We start with a nanobody modeled against a YutG/PgpA domain-containing protein, its CDR2 and CDR3 loops resting on a largely helical patch. Every structure and effect you will hear about is a computed prediction, plausible but untested by experiment.

Here is the target: MKDKDSMDLLEKTARKWLHERGVEIEDIAQLVMYLQQKYHPDLELKECVYNVERVLTKREVQNAILTGIQLDILAEKKMLEQPLQSIIEVDEGLYGVDEILAFSIVNVYGSIGFTNYGYIDKQKPGILERLNDKSSGACHTFLDDIVGAIAAAASSRLAHRAEHAE

And here is the starting design: QVQLVESGGGLVQAGGSLRLSCAASGSDLSKFLTGWYRQAPGKQRELVAAIFSNGSINYADSVKGRFTLSRDNAKNTVYLQMNSLKPEDTAVYYCNVFSDRSYWGQGTQVTVSS

Predicted starting complex, target first:
Amino acid sequence: MKDKDSMDLLEKTARKWLHERGVEIEDIAQLVMYLQQKYHPDLELKECVYNVERVLTKREVQNAILTGIQLDILAEKKMLEQPLQSIIEVDEGLYGVDEILAFSIVNVYGSIGFTNYGYIDKQKPGILERLNDKSSGACHTFLDDIVGAIAAAASSRLAHRAEHAE
Amino acid sequence: QVQLVESGGGLVQAGGSLRLSCAASGSDLSKFLTGWYRQAPGKQRELVAAIFSNGSINYADSVKGRFTLSRDNAKNTVYLQMNSLKPEDTAVYYCNVFSDRSYWGQGTQVTVSS
């Protein structure tokens, strides 16, 4: 096993692919702030970033990121077989697998994450508005849901730590 | 050091309009989550409208279609245009920027009479 100071390949790849798809850690941290500021008026950006980064260390999260981003990329390049190509490319309403993948991220931190995920998935705040813009020709069917789920999971993690610290 | 100066509050009849302004110094509002919150007496402070660094704007459901948030990056100022005001909108309105932490203005009173 590699030492603890060395980020493993799966985590490094997940972070790299998020960045290459135009999603920075601070974009996600702003979503955490949006979700949590009401409950934590003294919340600092570094706490939001810290919790996002802790979510990214989880194997389930890393697998979801790699899977979803890879499918988005293949759809953009028209490299999926039909009918899956058309389904993912247009983000067909009855597909739902992207949301199930996102739930695998949210579920790591329990039921309050599902409420936060549902809220920001409907509202599409911040970076999620750009990712949901279908006019660009980019495919973000999975990335939109994944980023929202990471923010929701990090928000749940932050809330749990505050309760424990009491 | 970050300073936020709100202006534009006052007394207005129901159905009227007000425009709130928040001028910032010590922080570039275009880089951070910025917005307006309000607090009525005895109630919890609530989000009214927020603008993200990328320009995305989100509104509370209670104000959608009536309030418009905008940002003038050259003046380092955010605005809240409040139309079709209701007595329920009566509150102290606070400007907020979230950089390394939250910074708040002192608030401006908005009172909507019926």

Numbering runs sequentially along each chain, with no antibody scheme. In CDR2, the binder's F52 nestles among the target's Q30, L31, Y34, P125 and G126. In CDR3, F98 lies against the target's M33 and the stretch around L43. The binder's Y37, N96 and S102 hydrogen-bond to the target's Q37. Each mutant is built on the best design so far, the incumbent, and compared with it.

Take F98→I, in CDR3. The phenylalanine contacts the target's M33, L43, E44, L45 and C48. Evaluated for its predicted effect on binding, the swap is unfavorable. The mutant cannot be placed with confidence, but perhaps a smaller, branched side chain fails to cover this largely nonpolar patch as the ring does.

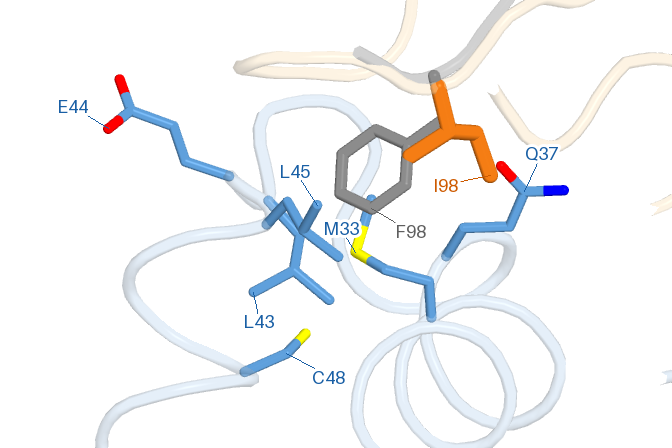
F98→I beside the target's M33, L43 and L45, with the old side chain gray, the new one orange and target residues blue. Throughout, dashed lines are the polar contacts of just the one model drawn; the description keeps to bonds found in a majority of the models.

In CDR1 we have K31→R, where the lysine only grazes the target's Q30. The modeling suggests that binding is about the same as the incumbent's, so lysine stays. The mutant's placement is uncertain, and contacts cannot explain the result.

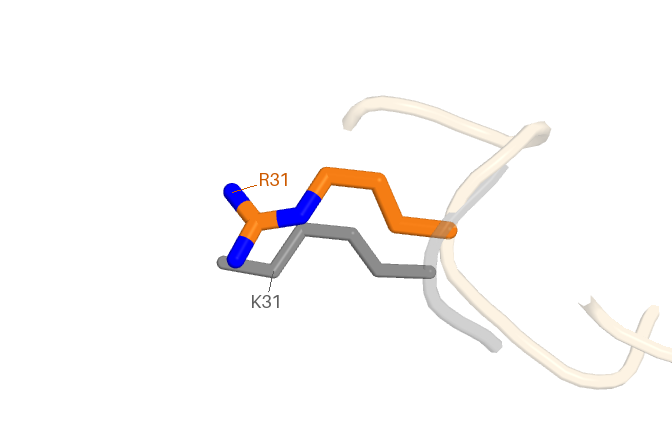
K31→R, with no target residue near enough to be drawn.

Now S56→D, in CDR2. The serine sits against the target's G126 and E129, hydrogen-bonding to the glycine's backbone and to the glutamate. Engagement with the target likely fades. No reliable pose emerges, though a carboxylate beside E129 would plausibly be repelled.

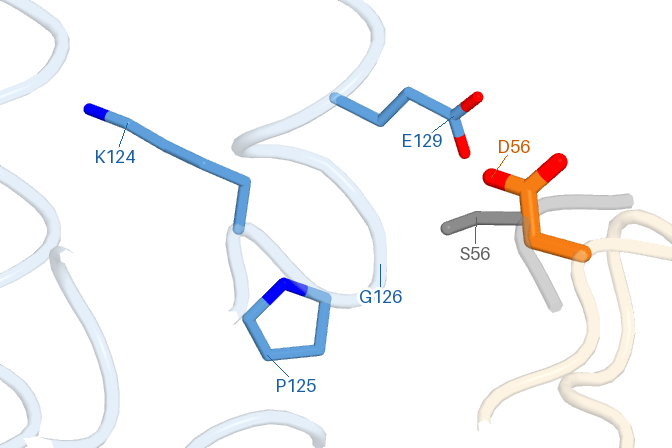
S56→D with the target's P125, G126 and E129.

Nearby is N58→H. The asparagine touches the target's Y34 and P125 and hydrogen-bonds to the backbone of Q123. The model estimates that the swap diminishes binding. It leaves the new contacts unresolved; the bulkier ring may be a poor stand-in for the amide.

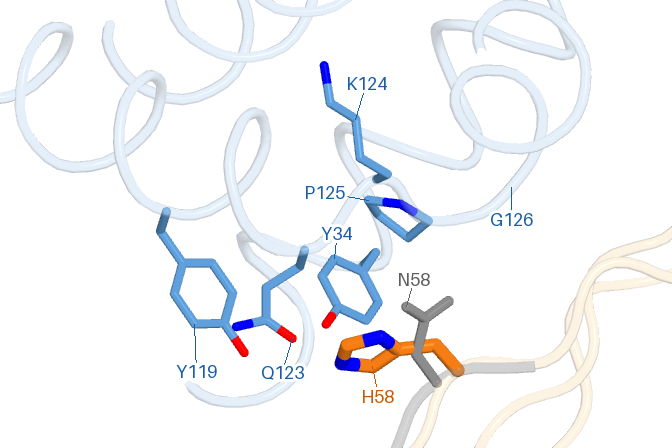
N58→H with the target's Y34, Q123 and P125.

S53→Y replaces a CDR2 serine that hydrogen-bonds to the target's Q30. This is likely a setback. Without a dependable pose, we can only guess that a rigid, uncharged ring gives up that bond and gains little in return.

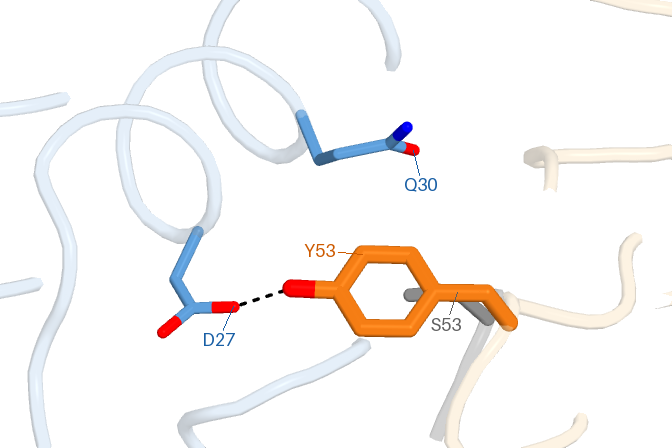
S53→Y with the target's D27 and Q30.

Back in CDR1, L33→A changes a leucine that leans on the target's M33. The computed verdict on binding is unfavorable. The mutant's position is unsettled, but alanine is probably too short to maintain the hydrophobic contact with methionine.

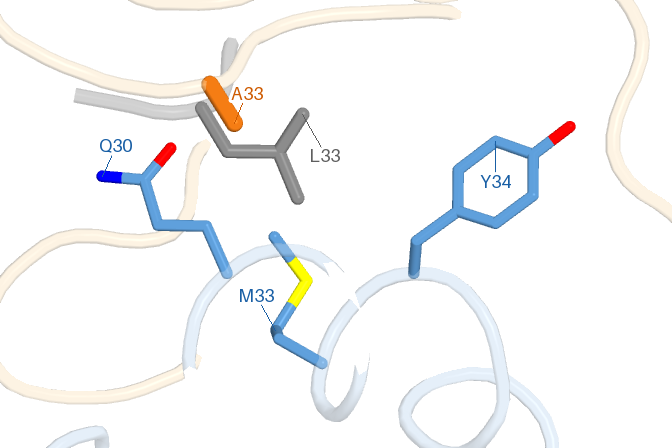
The binder's L33→A with the target's Q30, M33 and Y34.

With S56→Y we revisit the serine bonded to the target's G126 and E129. The modeling suggests looser binding than the incumbent's. There is no trustworthy pose, but since aspartate also loses, this spot may need a small, neutral hydrogen-bonding group close to the target's backbone.

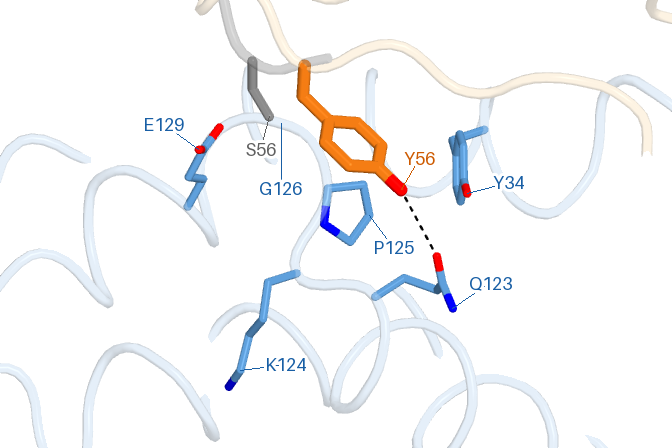
S56→Y with the target's Y34, P125, G126 and E129.

N58→S returns to the asparagine that meets the target's Y34, P125 and Q123. This mutant's engagement likely weakens. Its contacts cannot be assigned reliably. With both a larger and a smaller replacement faring worse, asparagine seems to have the appropriate reach.

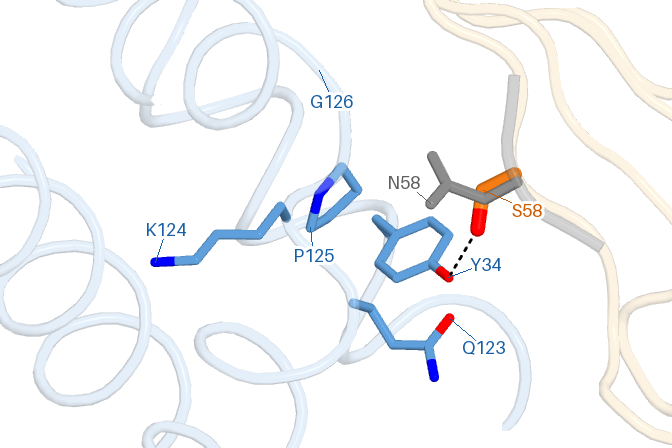
N58→S with the target's Y34, Q123 and P125.

Consider S53→R, again at the serine bonded to the target's Q30. The model estimates that this boosts binding, and the mutant becomes the incumbent. The arginine forms a salt bridge with the target's D27, lies against Q30 and hydrogen-bonds to it through the backbone. Elsewhere, the binder's N58 loses its bond to the target's Q123. Set beside tyrosine, arginine suggests that what pays here is a positive charge on a flexible arm.

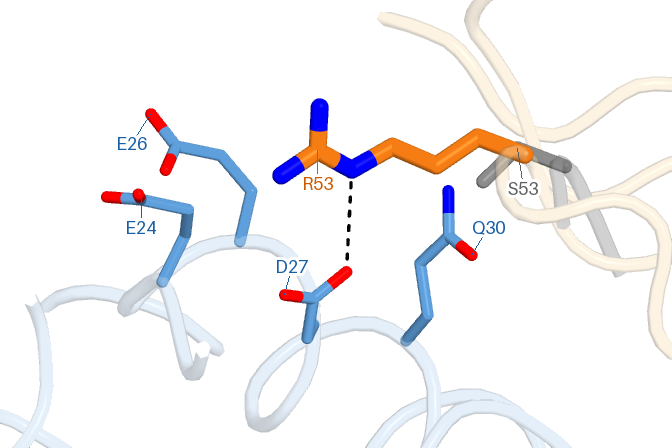
S53→R with the target's E24, E26, D27 and Q30.

Next door, F52→K replaces the ring surrounded by the target's Q30, L31, Y34, P125 and G126. This is likely a major setback. The model finds no convincing placement. Presumably lysine sacrifices broad nonpolar contact and brings a charge where it is costly to bury.

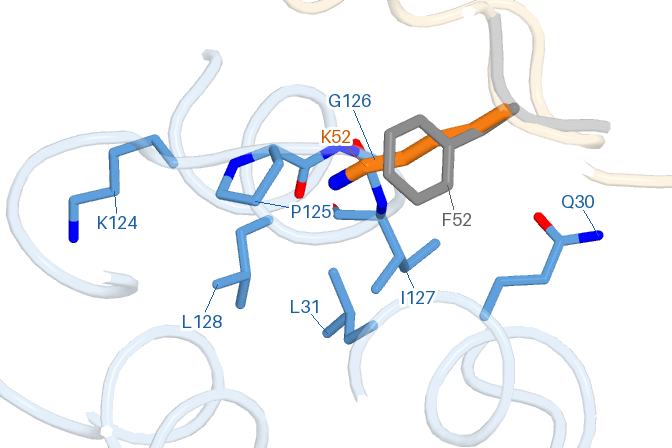
F52→K laid onto the earlier design's pose, with the target's Q30, L31, P125 and G126.

Staying in CDR2, we come to N54→V. In the incumbent, the asparagine just brushes the target's G126, I127 and R130. The predicted effect on binding is strongly favorable, and V54 joins R53 in the incumbent. Valine settles against those same residues and adds a backbone hydrogen bond to R130. A compact hydrophobic group probably suits the surface offered by I127 and the aliphatic stem of R130.

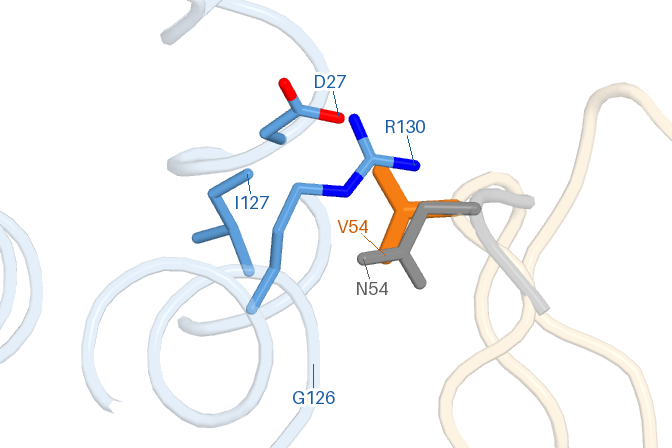
N54→V with the target's G126, I127 and R130.

Over in CDR3, F98→Y adds a hydroxyl to a ring that now touches the target's M33, Q37, L43 and E44. The modeled complex suggests that this loosens binding, so phenylalanine stays. Tyrosine keeps the M33 contact and hydrogen-bonds to Q37, and the binder's F32 picks up the target's L45. However, the binder's N96 and S102 lose their bonds to Q37, and its D100 loses a backbone bond to L45. Accommodating the hydroxyl seems to disturb the loop more than the new contacts repay.

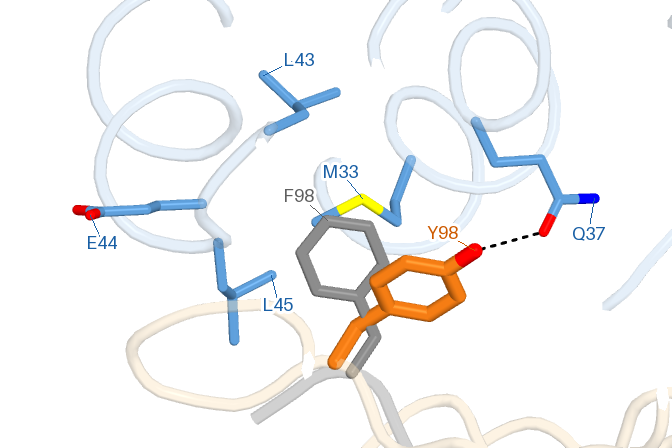
F98→Y with the target's M33, Q37, L43 and L45.

R101→K changes a CDR3 arginine that rests on the target's E44 and forms a salt bridge with it. Engagement likely remains steady, and the incumbent keeps arginine. Lysine only skims the target's L43 and E44, which suggests that the salt bridge contributes little.

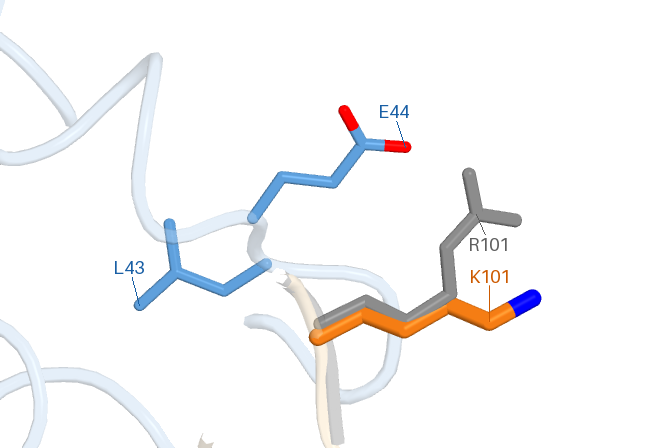
R101→K with the target's L43 and E44.

Beside it, S102→T adds a methyl group to a serine that hydrogen-bonds to the target's Q37. This is likely an improvement, and we carry it forward. Threonine bonds to the target's E44 through both backbone and side chain. Meanwhile, the binder's Y37 and N96 lose their hydrogen bonds to Q37, and its F98 leaves the target's L43. The new hold on E44 may outweigh those losses, though the contacts alone do not settle it.

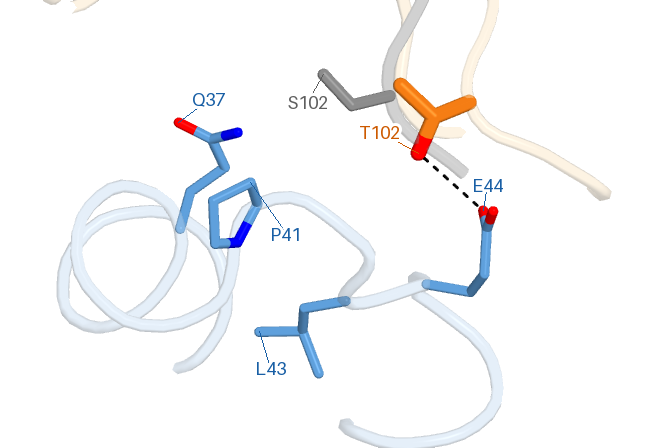
S102→T with the target's Q37, L43 and E44.

In CDR2, I57→D replaces an isoleucine in glancing contact with the target's E129. The model estimates sharply diminished binding, so isoleucine stays. No credible pose results, and so faint a contact does not explain so large a loss. Repulsion from E129 is one possibility; another is that isoleucine supports the loop's own shape.

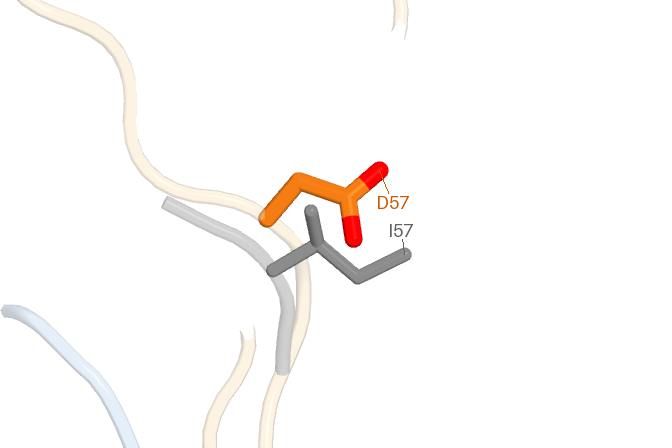
I57→D, with no target residue within drawing distance.

The best design overall is therefore S53→R + N54→V + S102→T, predicted to bind far better than the start, with a confidently modeled interface.

Its sequence is: QVQLVESGGGLVQAGGSLRLSCAASGSDLSKFLTGWYRQAPGKQRELVAAIFRVGSINYADSVKGRFTLSRDNAKNTVYLQMNSLKPEDTAVYYCNVFSDRTYWGQGTQVTVSS

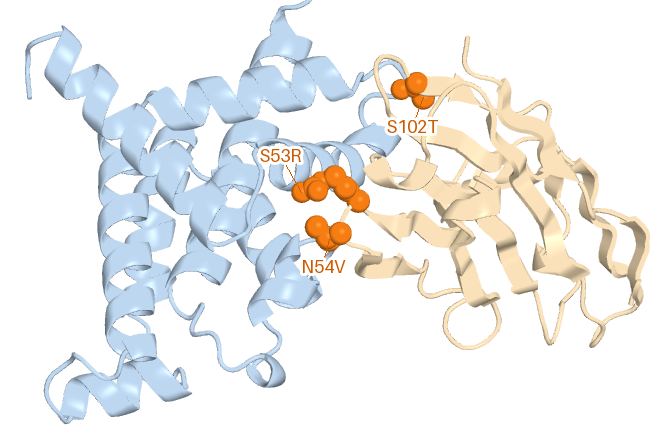
The whole final complex, with the target pale blue, the binder pale orange and the side chains from S53→R + N54→V + S102→T as orange spheres.

So what does this target want from a binder? The predictions favor a hydrophobic core: phenylalanine at binder position 52 against the target's L31, Y34 and P125, with leucine at 33 and phenylalanine at 98 against the target's M33. Around that core, they favor arginine at 53 for the target's D27, valine at 54 for its I127 and R130, and threonine at 102 for its E44. Along the target's P125 and G126, they prefer modest polar side chains, serine at 56 and asparagine at 58. Either lysine or arginine appears acceptable at binder positions 31 and 101.

The same predictions argue against acidic residues at 56 and 57, near the target's E129, and against lysine at 52. They also disfavor tyrosine at 53, 56 or 98, resizing the side chain at 58, and trimming the hydrophobic side chains at 33 and 98.